# Mutating an antibody Fv against a DUF3301 protein

The surface this antibody covers is the end of a helix and the loop that follows it, on a DUF3301 domain-containing protein from Methylococcales. Methionine and leucine side chains lie there among charged ones.

Target sequence: MFNNIVSISLLLLFYWYWQAAQTAKMLALHATKSRCMALELLMLDEYVALSGMGLKRNAAGKWQVCRCYTFEFASIGDERYNGVCTVLGDRVLSITMQPYRIE

Starting Fv: VH: QVQLVQSGAEVKKPGASVKLSCKASGYTFTNFGMNWVRQAPGQGLEWIGRILPYYGAASYAQKFQGRATLTADESTSTAYMELSSLRSEDTAVYFCARRKIRDPNDGLYYWGQGTLVTVSS VL: DIQMTQSPSSLSASVGDRVTITCRASQSIEDDLNWYQQKPGKAPKLLIYAADKLESGVPSRFSGSGSGTDFTLTISSLQPEDFATYYCQQGYPDPLTFGQGTKVEIK

Structure prediction before any mutation:
Amino acid sequence: MFNNIVSISLLLLFYWYWQAAQTAKMLALHATKSRCMALELLMLDEYVALSGMGLKRNAAGKWQVCRCYTFEFASIGDERYNGVCTVLGDRVLSITMQPYRIE
Amino acid sequence: QVQLVQSGAEVKKPGASVKLSCKASGYTFTNFGMNWVRQAPGQGLEWIGRILPYYGAASYAQKFQGRATLTADESTSTAYMELSSLRSEDTAVYFCARRKIRDPNDGLYYWGQGTLVTVSS
Amino acid sequence: DIQMTQSPSSLSASVGDRVTITCRASQSIEDDLNWYQQKPGKAPKLLIYAADKLESGVPSRFSGSGSGTDFTLTISSLQPEDFATYYCQQGYPDPLTFGQGTKVEIK
């Protein structure tokens, strides 16, 4: 009885962690793709990779999980550039892009 | 050299559809969006929309949402604009146009020669 | 949607005159404004981008200024080849919108 309750609780905690991570990744993907489309940049592989995690206070002062995602994009030619999308909790906080060749 | 060569003039009756083409050369077709702009006789310029061939995605001016369809064929480097339910007010010269560089601050530098579409009963 | 209003709709000028055309946006567009020249039967030609940057190959007598909502195209000394219609165009956000045009005619 006790061991089954502990096992179920751990599975639920893992499920909640996994759901939050997947939500943040999808937010980052959508935001970076939309930003690239607006700038007429070519988002490579339509993929974001988690590059860092931490805790940060939101505008209301509450601590939330901060996740950084890297993505690659192209402008002219075959050159690849990097960008970082920062997600705080369930909101995109910022998108920064490496300076890129426009000519 | 970047070139945009458009299809020939069209004469249509009200209620018909027209599909115009814009063949691009001199650059990697998927690297840039293709804009469509029209000009009625004696009138100003009007933006219809833009196709992004890399993404297969288009955006439209509100006036043309639901009537205009922008597509692109990467294998032939050709952009298409289809306008349905034609009215006499759609009589215009239709241009395809592209930015010089990838920068939202940049304007439309490369233009096709224009295609006259005449809608009359 | 952002509305672009040009002034004047037409003007008459002589060769050598200083010509000023204004364009007003219905809301701030920062510096995302382009200027085009169009001659009859031809496609528009980009003159100025980013409000004040001269496109390559455009004569230095053309200049642009302004930011926010009020923009100006200036031709310092009008030449015979400058008689044309001029359009401003908001370049961001979508949808892109053009001013109604300013026809510059021989006096």
């Amino acid at each position: 009885m006790f061991n089954n309750i502990v096992s179920i609780s751990l599975l639920l905690l893992f499920y909640w962690y996994w759901q939050a991570a997947q939500t943040a990744k999808m937010l980052a993907l959508h935001a970076t793709k939309s930003r690239c489309m607006a700038l007429e940049l070519l988002m490579l592989d339509e993929y974001v990779a988690l590059s860092g995690m931490g805790l940060k206070r939101n505008a209301a002062g509450k601590w939330q999980v901060c996740r950084c995602y890297t993505f690659e994009f192209a402008s002219i030619g075959d050159e690849r550039y990097n960008g970082v999308c920062t997600v705080l909790g369930d909101r995109v906080l910022s998108i920064t892009m490496q300076p890129y060749r426009i000519e | 050299q970047v070139q945009l060569v458009q299809s020939g003039a069209e004469v249509k009756k009200p209620g018909a559809s027209v599909k115009l083409s814009c063949k691009a050369s001199g650059y990697t077709f998927t690297n840039f969006g293709m804009n469509w702009v029209r000009q009625a006789p004696g009138q100003g310029l009007e933006w219809i929309g833009r196709i992004l061939p890399y993404y297969g995605a288009a955006s439209y001016a509100q006036k043309f949402q639901g009537r205009a369809t922008l597509t692109a064929d990467e294998s032939t480097s050709t952009a298409y604009m289809e306008l349905s339910s034609l009215r006499s007010e759609d009589t215009a010269v239709y241009f395809c146009a592209r930015r010089k560089i990838r920068d939202p601050n940049d304007g439309l530098y490369y233009w096709g020669q224009g295609t006259l579409v005449t809608v009359s009963s | 949607d952002i509305q672009m209003t040009q002034s004047p709709s037409s003007l008459s000028a002589s060769v050598g005159d200083r010509v000023t055309i204004t364009c007003r946006a219905s809301q701030s567009i920062e510096d995302d404004l382009n200027w085009y020249q169009q001659k009859p039967g031809k496609a528009p030609k980009l003159l100025i981008y980013a409000a004040d940057k001269l496109e390559s190959g455009v004569p230095s007598r053309f200049s642009g200024s302004g930011s926010g909502t009020d923009f100006t195209l200036t031709i310092s000394s009008l030449q015979p080849e400058d008689f044309a219609t001029y359009y401003c165009q908001q370049g961001y956000p979508d949808p892109l919108t053009f001013g109604q045009g300013t026809k510059v005619e021989i006096k």

Binder residues are marked HC (heavy chain) or LC (light chain), and unmarked residues belong to the target. Numbering is sequential along each chain. All structures and effects on binding are computed from a model's assessment of the interface, and none is measured.

At the start, E40 forms salt bridges with HC R50 and HC R99, HC L52 lies against M37 and E40, and HC P104 rests on L39. Each mutant is built on and compared with the reference, the best design so far.

## HC Y55F

Carrying HC Y55F, the binder is predicted to bind better than the starting design. This CDR-H2 tyrosine lies against K33 and M37 and hydrogen-bonds to the backbone of L41 and M43. Phenylalanine settles instead against L42, A74 and S75, while HC Y54 gains a hydrogen bond to the G77 backbone. Losing the hydroxyl probably lets the ring occupy a different patch. This mutant becomes the reference.

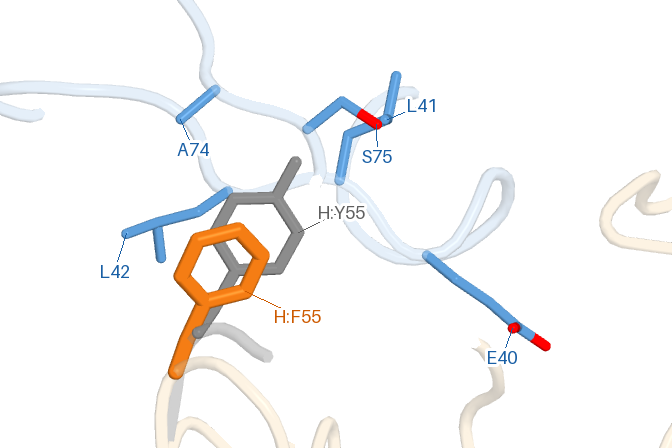
HC Y55F near E40, L41, L42, A74 and S75, with the old binder laid onto the new pose, the old side chain gray, the new one orange and target residues blue. Throughout, dashed lines are the polar contacts of just the one model drawn; the text follows the consensus of the predictions, so the two can differ.

## HC D106G

For HC D106G, the predicted verdict is neutral. Neither aspartate nor glycine keeps a steady hold on the target from this CDR-H3 position, which may be why the charge is dispensable. The reference stays.

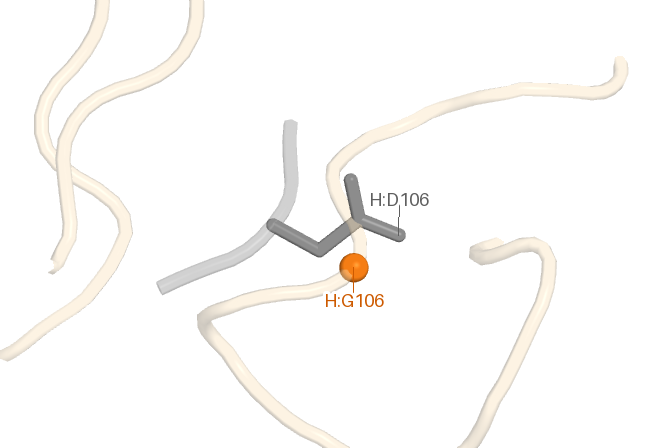
HC D106G, with no target residue close enough to draw.

## HC R50G + HC Y54D + HC F55R

If these three mutations are introduced, binding is expected to weaken greatly. They remove the CDR-H2 side chains that meet M37 and E40 (HC R50), I76 and G77 (HC Y54), and L42, A74 and S75 (HC F55). The model cannot place the mutant reliably, so its contacts are unknown, and no single mutation can be blamed.

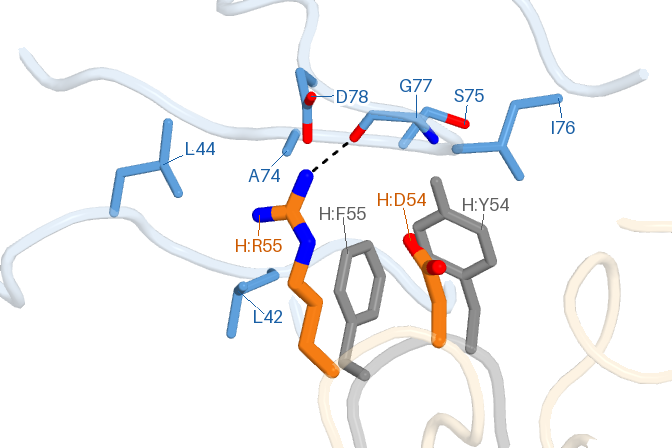
HC F55R and HC Y54D near L42, L44 and the loop from A74 to D78.

## HC D103W + HC P104L + LC Y92Q

This combination makes predicted binding weaker. In CDR-H3, HC W103 reaches I102 where aspartate has no lasting contact, but HC L104 gives up the proline's contact with L39. In CDR-L3, LC Q92 trades the tyrosine's packing against R35 and A38 for a hydrogen bond to R35 and contact with L39. The LC D94 backbone also gains a hydrogen bond to S34. New contacts evidently need not repay lost ones.

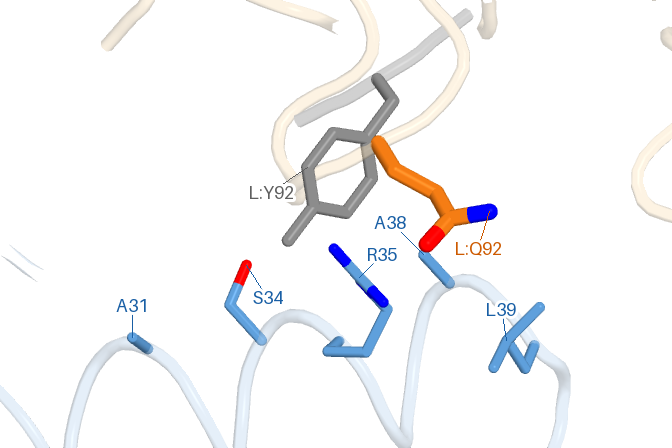
LC Y92Q near A31, S34, R35, A38 and L39.

## HC R99M

Here HC R99M lowers computed binding. The CDR-H3 arginine forms a salt bridge with E40 and a hydrogen bond to the A38 backbone, whereas methionine only grazes E40. HC R102 picks up a salt bridge to E40, apparently without making up the loss.

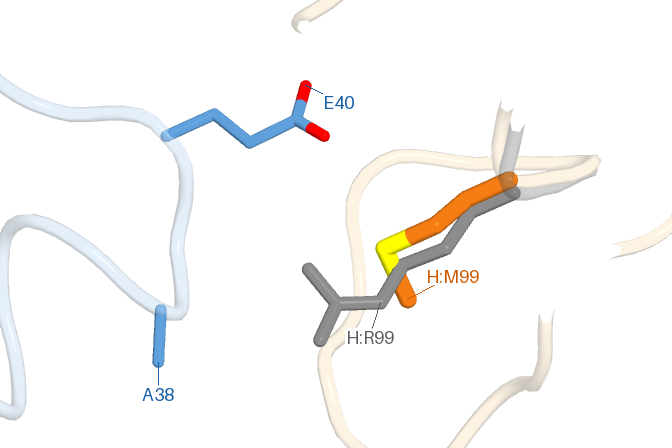
HC R99M beside A38 and E40.

## LC P93L

Carrying LC P93L, the binder is predicted to bind far better than the reference. The CDR-L3 proline has no steady contact, while leucine lies against S34 and R35 on the helix. Its neighbors engage too: LC D32 forms a salt bridge with R35, the LC Y92 backbone hydrogen-bonds to R35, and LC D94 pairs backbone to backbone with S34. HC R99 and LC Y92 lose contacts with A38.

Proline restricts the backbone, so leucine may both add packing and let the loop fit the helix. This mutant becomes the reference.

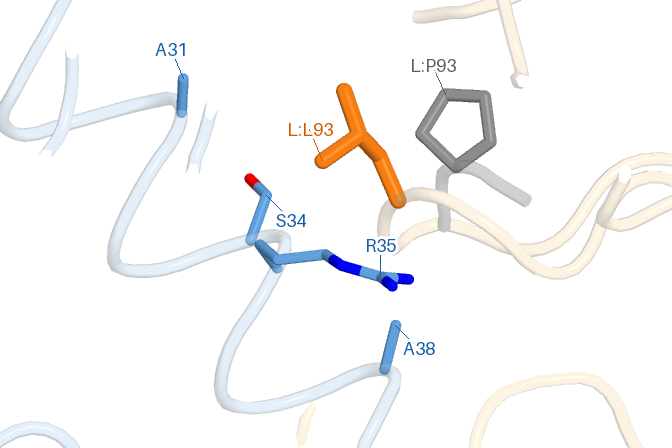
LC P93L near A31, S34, R35 and A38.

## HC F32Y

For HC F32Y, the computed verdict is neutral. Either ring at this CDR-H1 position only brushes E40, and the added hydroxyl finds no partner on the target. The reference is unchanged.

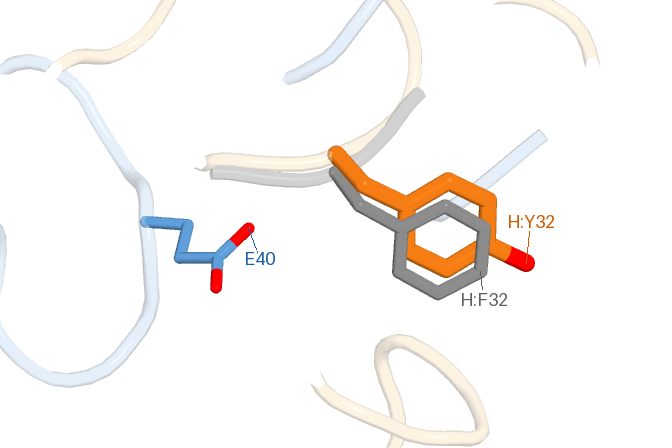
HC F32Y beside E40.

## LC D94H

If LC D94H is introduced, binding is expected to weaken sharply. Histidine keeps the backbone hydrogen bond with S34 and the contact with M37, but leans on S34 instead of A38. HC Y54 and HC R99 even gain contacts. These shifts do not explain so large a drop, though the lost charge or the bulkier ring may matter.

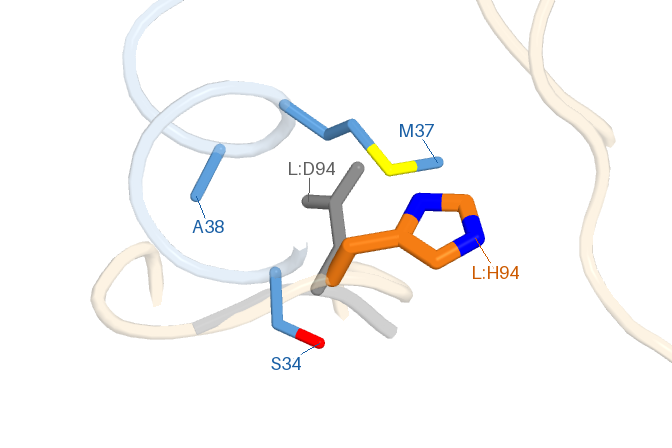
LC D94H near S34, M37 and A38.

## HC F55Q

HC F55Q makes modelled binding weaker. Glutamine still touches L42 and adds a hydrogen bond to the S75 backbone, but loses the ring's packing against A74 and S75. This patch seems to prefer a broad nonpolar face to a flexible polar group.

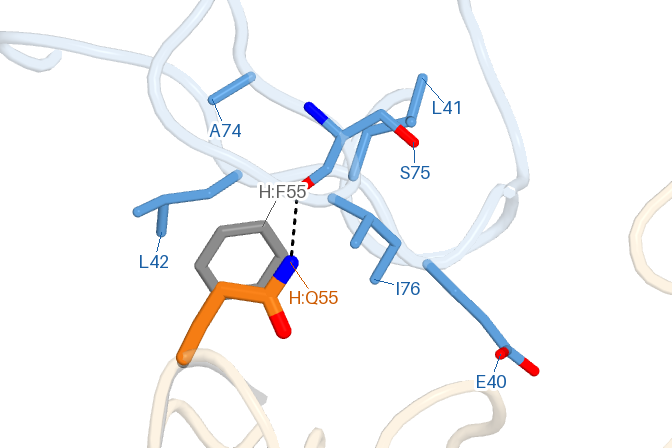
HC F55Q near L41, L42, A74 and S75.

## HC T30S + HC P104V + LC L93I

Here the three mutations lower predicted binding. HC S30 skims I76 as threonine does, HC V104 keeps the contact with L39, and LC I93 still meets S34 and R35. HC R99 adds packing against E40. The contacts offer no clear reason for the decline.

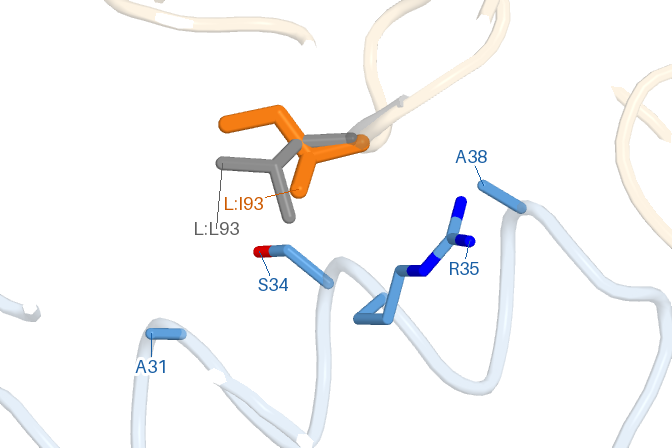
LC L93I near A31, S34, R35 and A38.

## LC Y92E

Carrying LC Y92E, the binder is predicted to bind worse than the reference. The backbone hydrogen bond to R35 survives, and a salt bridge replaces the ring's packing against that arginine. An exposed charge pair competes with water, so it may be worth less here than an aromatic surface.

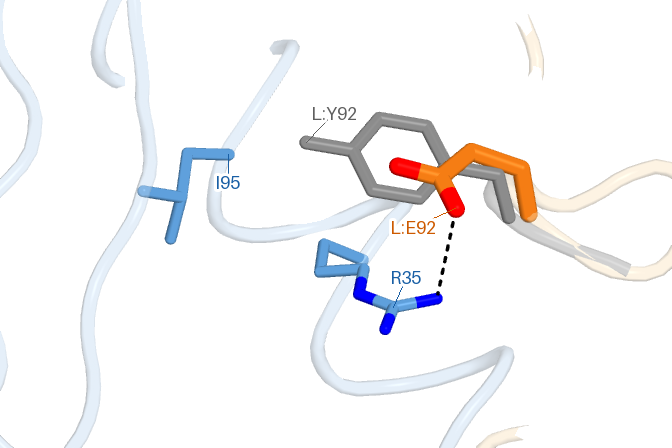
LC Y92E near R35 and I95.

## HC S59F

For HC S59F, the predicted verdict is unfavorable. Serine and phenylalanine both contact M37 from CDR-H2, and HC R99 gains packing against E40. The much larger side chain finds no new partner, but the contacts leave the loss unexplained.

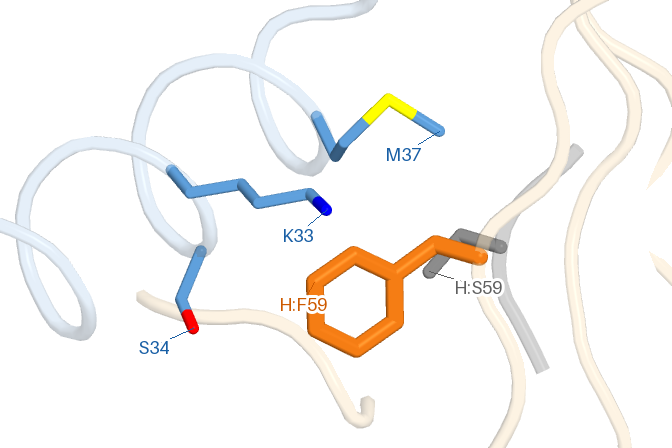
HC S59F near K33, S34 and M37.

## HC N31S + HC F55Y + HC P104G

If this set is introduced, binding is expected to weaken. HC S31 only skims I76, which asparagine packs against. HC Y55 keeps L42 and hydrogen-bonds to the S75 backbone, but loses packing with A74 and S75. HC G104 merely brushes L39 and Y100, where proline rests on L39. Packing thins at all three sites, and any of them could contribute.

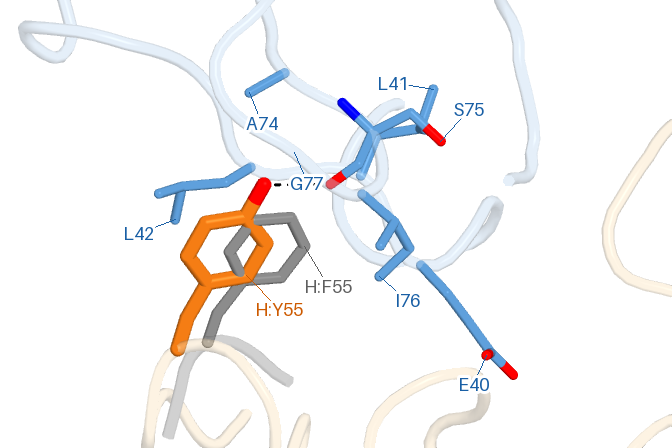
HC F55Y near L41, L42 and the loop from A74 to G77.

## HC S59T

HC S59T makes computed binding weaker. Threonine adds only a methyl group, yet the contact with M37 fades to a light touch. Together with the phenylalanine result, this suggests that the position suits a small side chain.

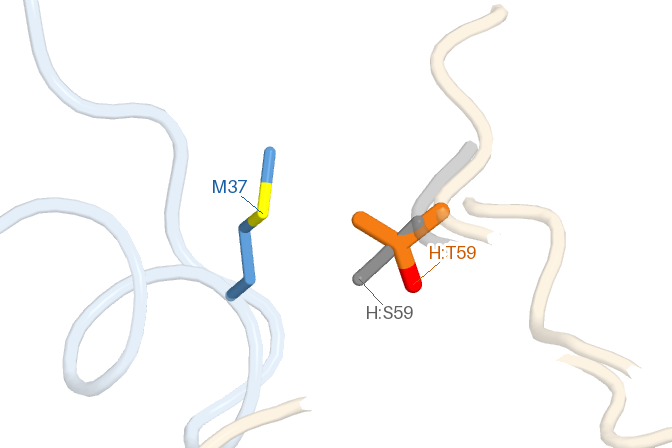
HC S59T beside M37.

## HC Y54R + HC I101D + LC L93P

Here the three mutations lower predicted binding greatly. HC R54 stays against I76, with its hydrogen bond moving from the backbone of G77 to that of I76. HC position 101 has no steady contact before or after. Restoring LC P93 removes the packing against S34 and R35, and R35 loses its salt bridge with LC D32 and its hydrogen bond with LC Y92, while the earlier A38 contacts return. The reversion is the likeliest cause, given the effect of LC P93L alone, though the others may add to it.

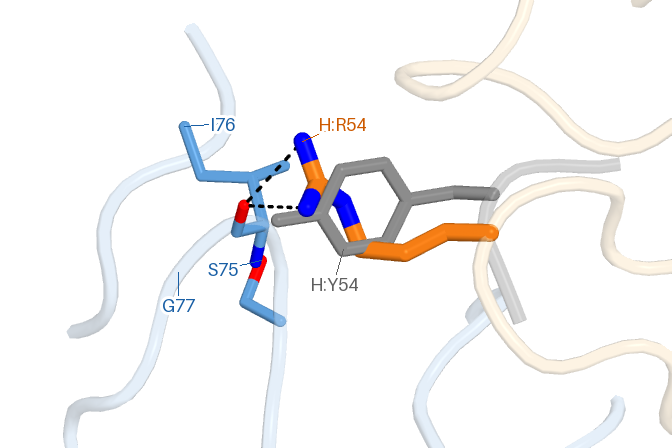
HC Y54R near S75, I76 and G77.

## HC Y54H + HC F55Y + HC R99L

Carrying these mutations, the binder is predicted to bind worse than the reference. HC H54 loses the tyrosine's hold on I76 and G77. HC Y55 again hydrogen-bonds to the S75 backbone and loses A74. HC L99 packs against E40 in place of a salt bridge, and LC D94 gains packing with S34. The three effects cannot be separated.

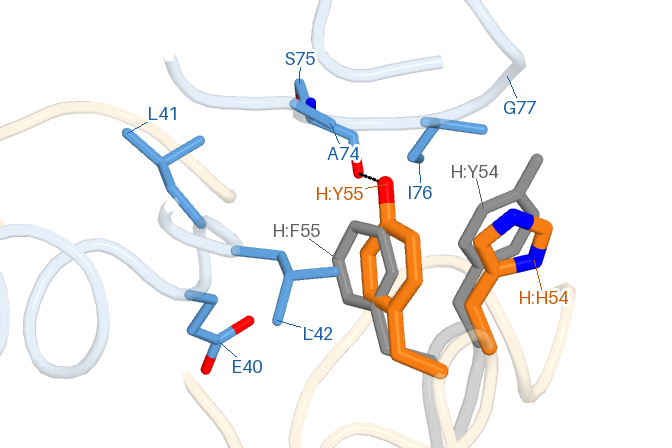
HC F55Y and HC Y54H near E40, L41, L42 and the loop from A74 to G77.

## HC F32Y + HC R99L + HC I101G

For this combination, the predicted verdict is favorable. HC Y32 still only brushes E40, and HC G101, like isoleucine, makes no steady contact. HC L99 gives up the salt bridge and lies against E40, while HC R50 forms its own salt bridge with E40 and gains packing against M37 and A38.

The target's charge thus keeps a partner, and glycine may help CDR-H3 adjust. Still, HC F32Y is neutral alone and HC R99L also appears in a losing mutant, so the credit belongs to the set. All three enter the reference.

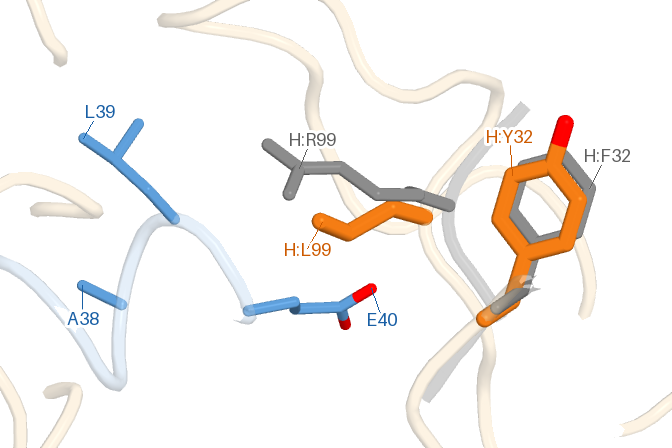
HC R99L and HC F32Y near A38, L39 and E40.

## HC N31L + HC Y32Q + HC Y54R

If these mutations are introduced, binding is expected to stay about the same. HC L31 meets I76 as asparagine does, and HC Q32 remains at the fringe of E40. HC R54 keeps the I76 packing and hydrogen-bonds to the backbone of I76 instead of G77. HC R102 gains a hydrogen bond to S75, while packing is lost between HC R50 and E40 and between HC F55 and L41. The changes appear to balance, and the reference stays.

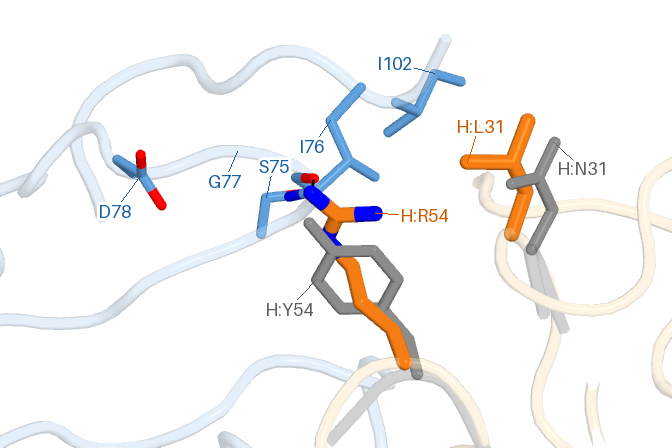
HC Y54R and HC N31L near S75, I76, G77, D78 and I102.

## The resulting design: HC F32Y + HC Y55F + HC R99L + HC I101G + LC P93L

The best design carries these five mutations. It is predicted to bind far better than the start, and its interface is modelled with confidence.

Final Fv: VH: QVQLVQSGAEVKKPGASVKLSCKASGYTFTNYGMNWVRQAPGQGLEWIGRILPYFGAASYAQKFQGRATLTADESTSTAYMELSSLRSEDTAVYFCARLKGRDPNDGLYYWGQGTLVTVSS VL: DIQMTQSPSSLSASVGDRVTITCRASQSIEDDLNWYQQKPGKAPKLLIYAADKLESGVPSRFSGSGSGTDFTLTISSLQPEDFATYYCQQGYLDPLTFGQGTKVEIK

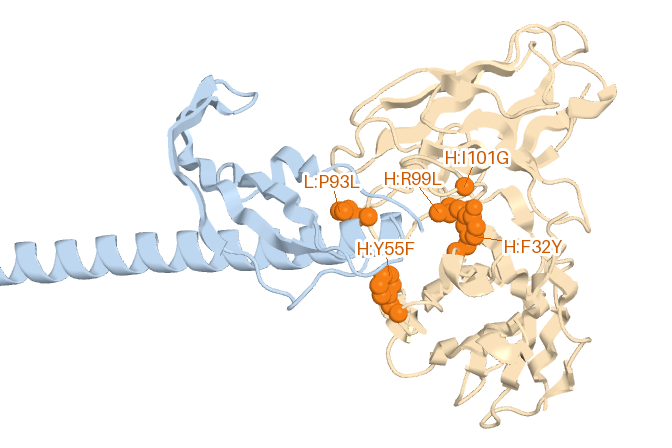
The whole final complex, with the target pale blue, the binder pale orange and side chains that differ from the start as orange spheres.

## What the predictions favor on this target

Along the helix, the predictions favor leucine at LC 93, lying against S34 and R35. Around it they favor an aromatic LC Y92 and aspartate at LC 94, both hydrogen-bonding through their backbones, with LC D32 pairing with R35. A small HC S59 suits M37, and HC P104 covers L39, although it is only ever changed alongside other positions.

At E40, the favored design supplies positive charge from HC R50 and HC R102, with nonpolar packing from HC L52 and HC L99. Replacing HC R99 depends on context: methionine alone is unfavorable, and leucine comes out ahead only with HC Y32 and HC G101.

Across the loops, the predictions favor phenylalanine at HC 55, against L41, L42, A74 and S75. HC 54 appears to need a side chain that both covers I76 and hydrogen-bonds to the nearby backbone, as tyrosine and arginine do.

They disfavor proline at LC 93, histidine at LC 94, polar groups at HC 55, extra bulk at HC 59 and replacing the main CDR-H2 contacts all at once. At HC 55 and LC 92, trading a well-packed ring for a hydrogen bond or salt bridge lowers predicted binding.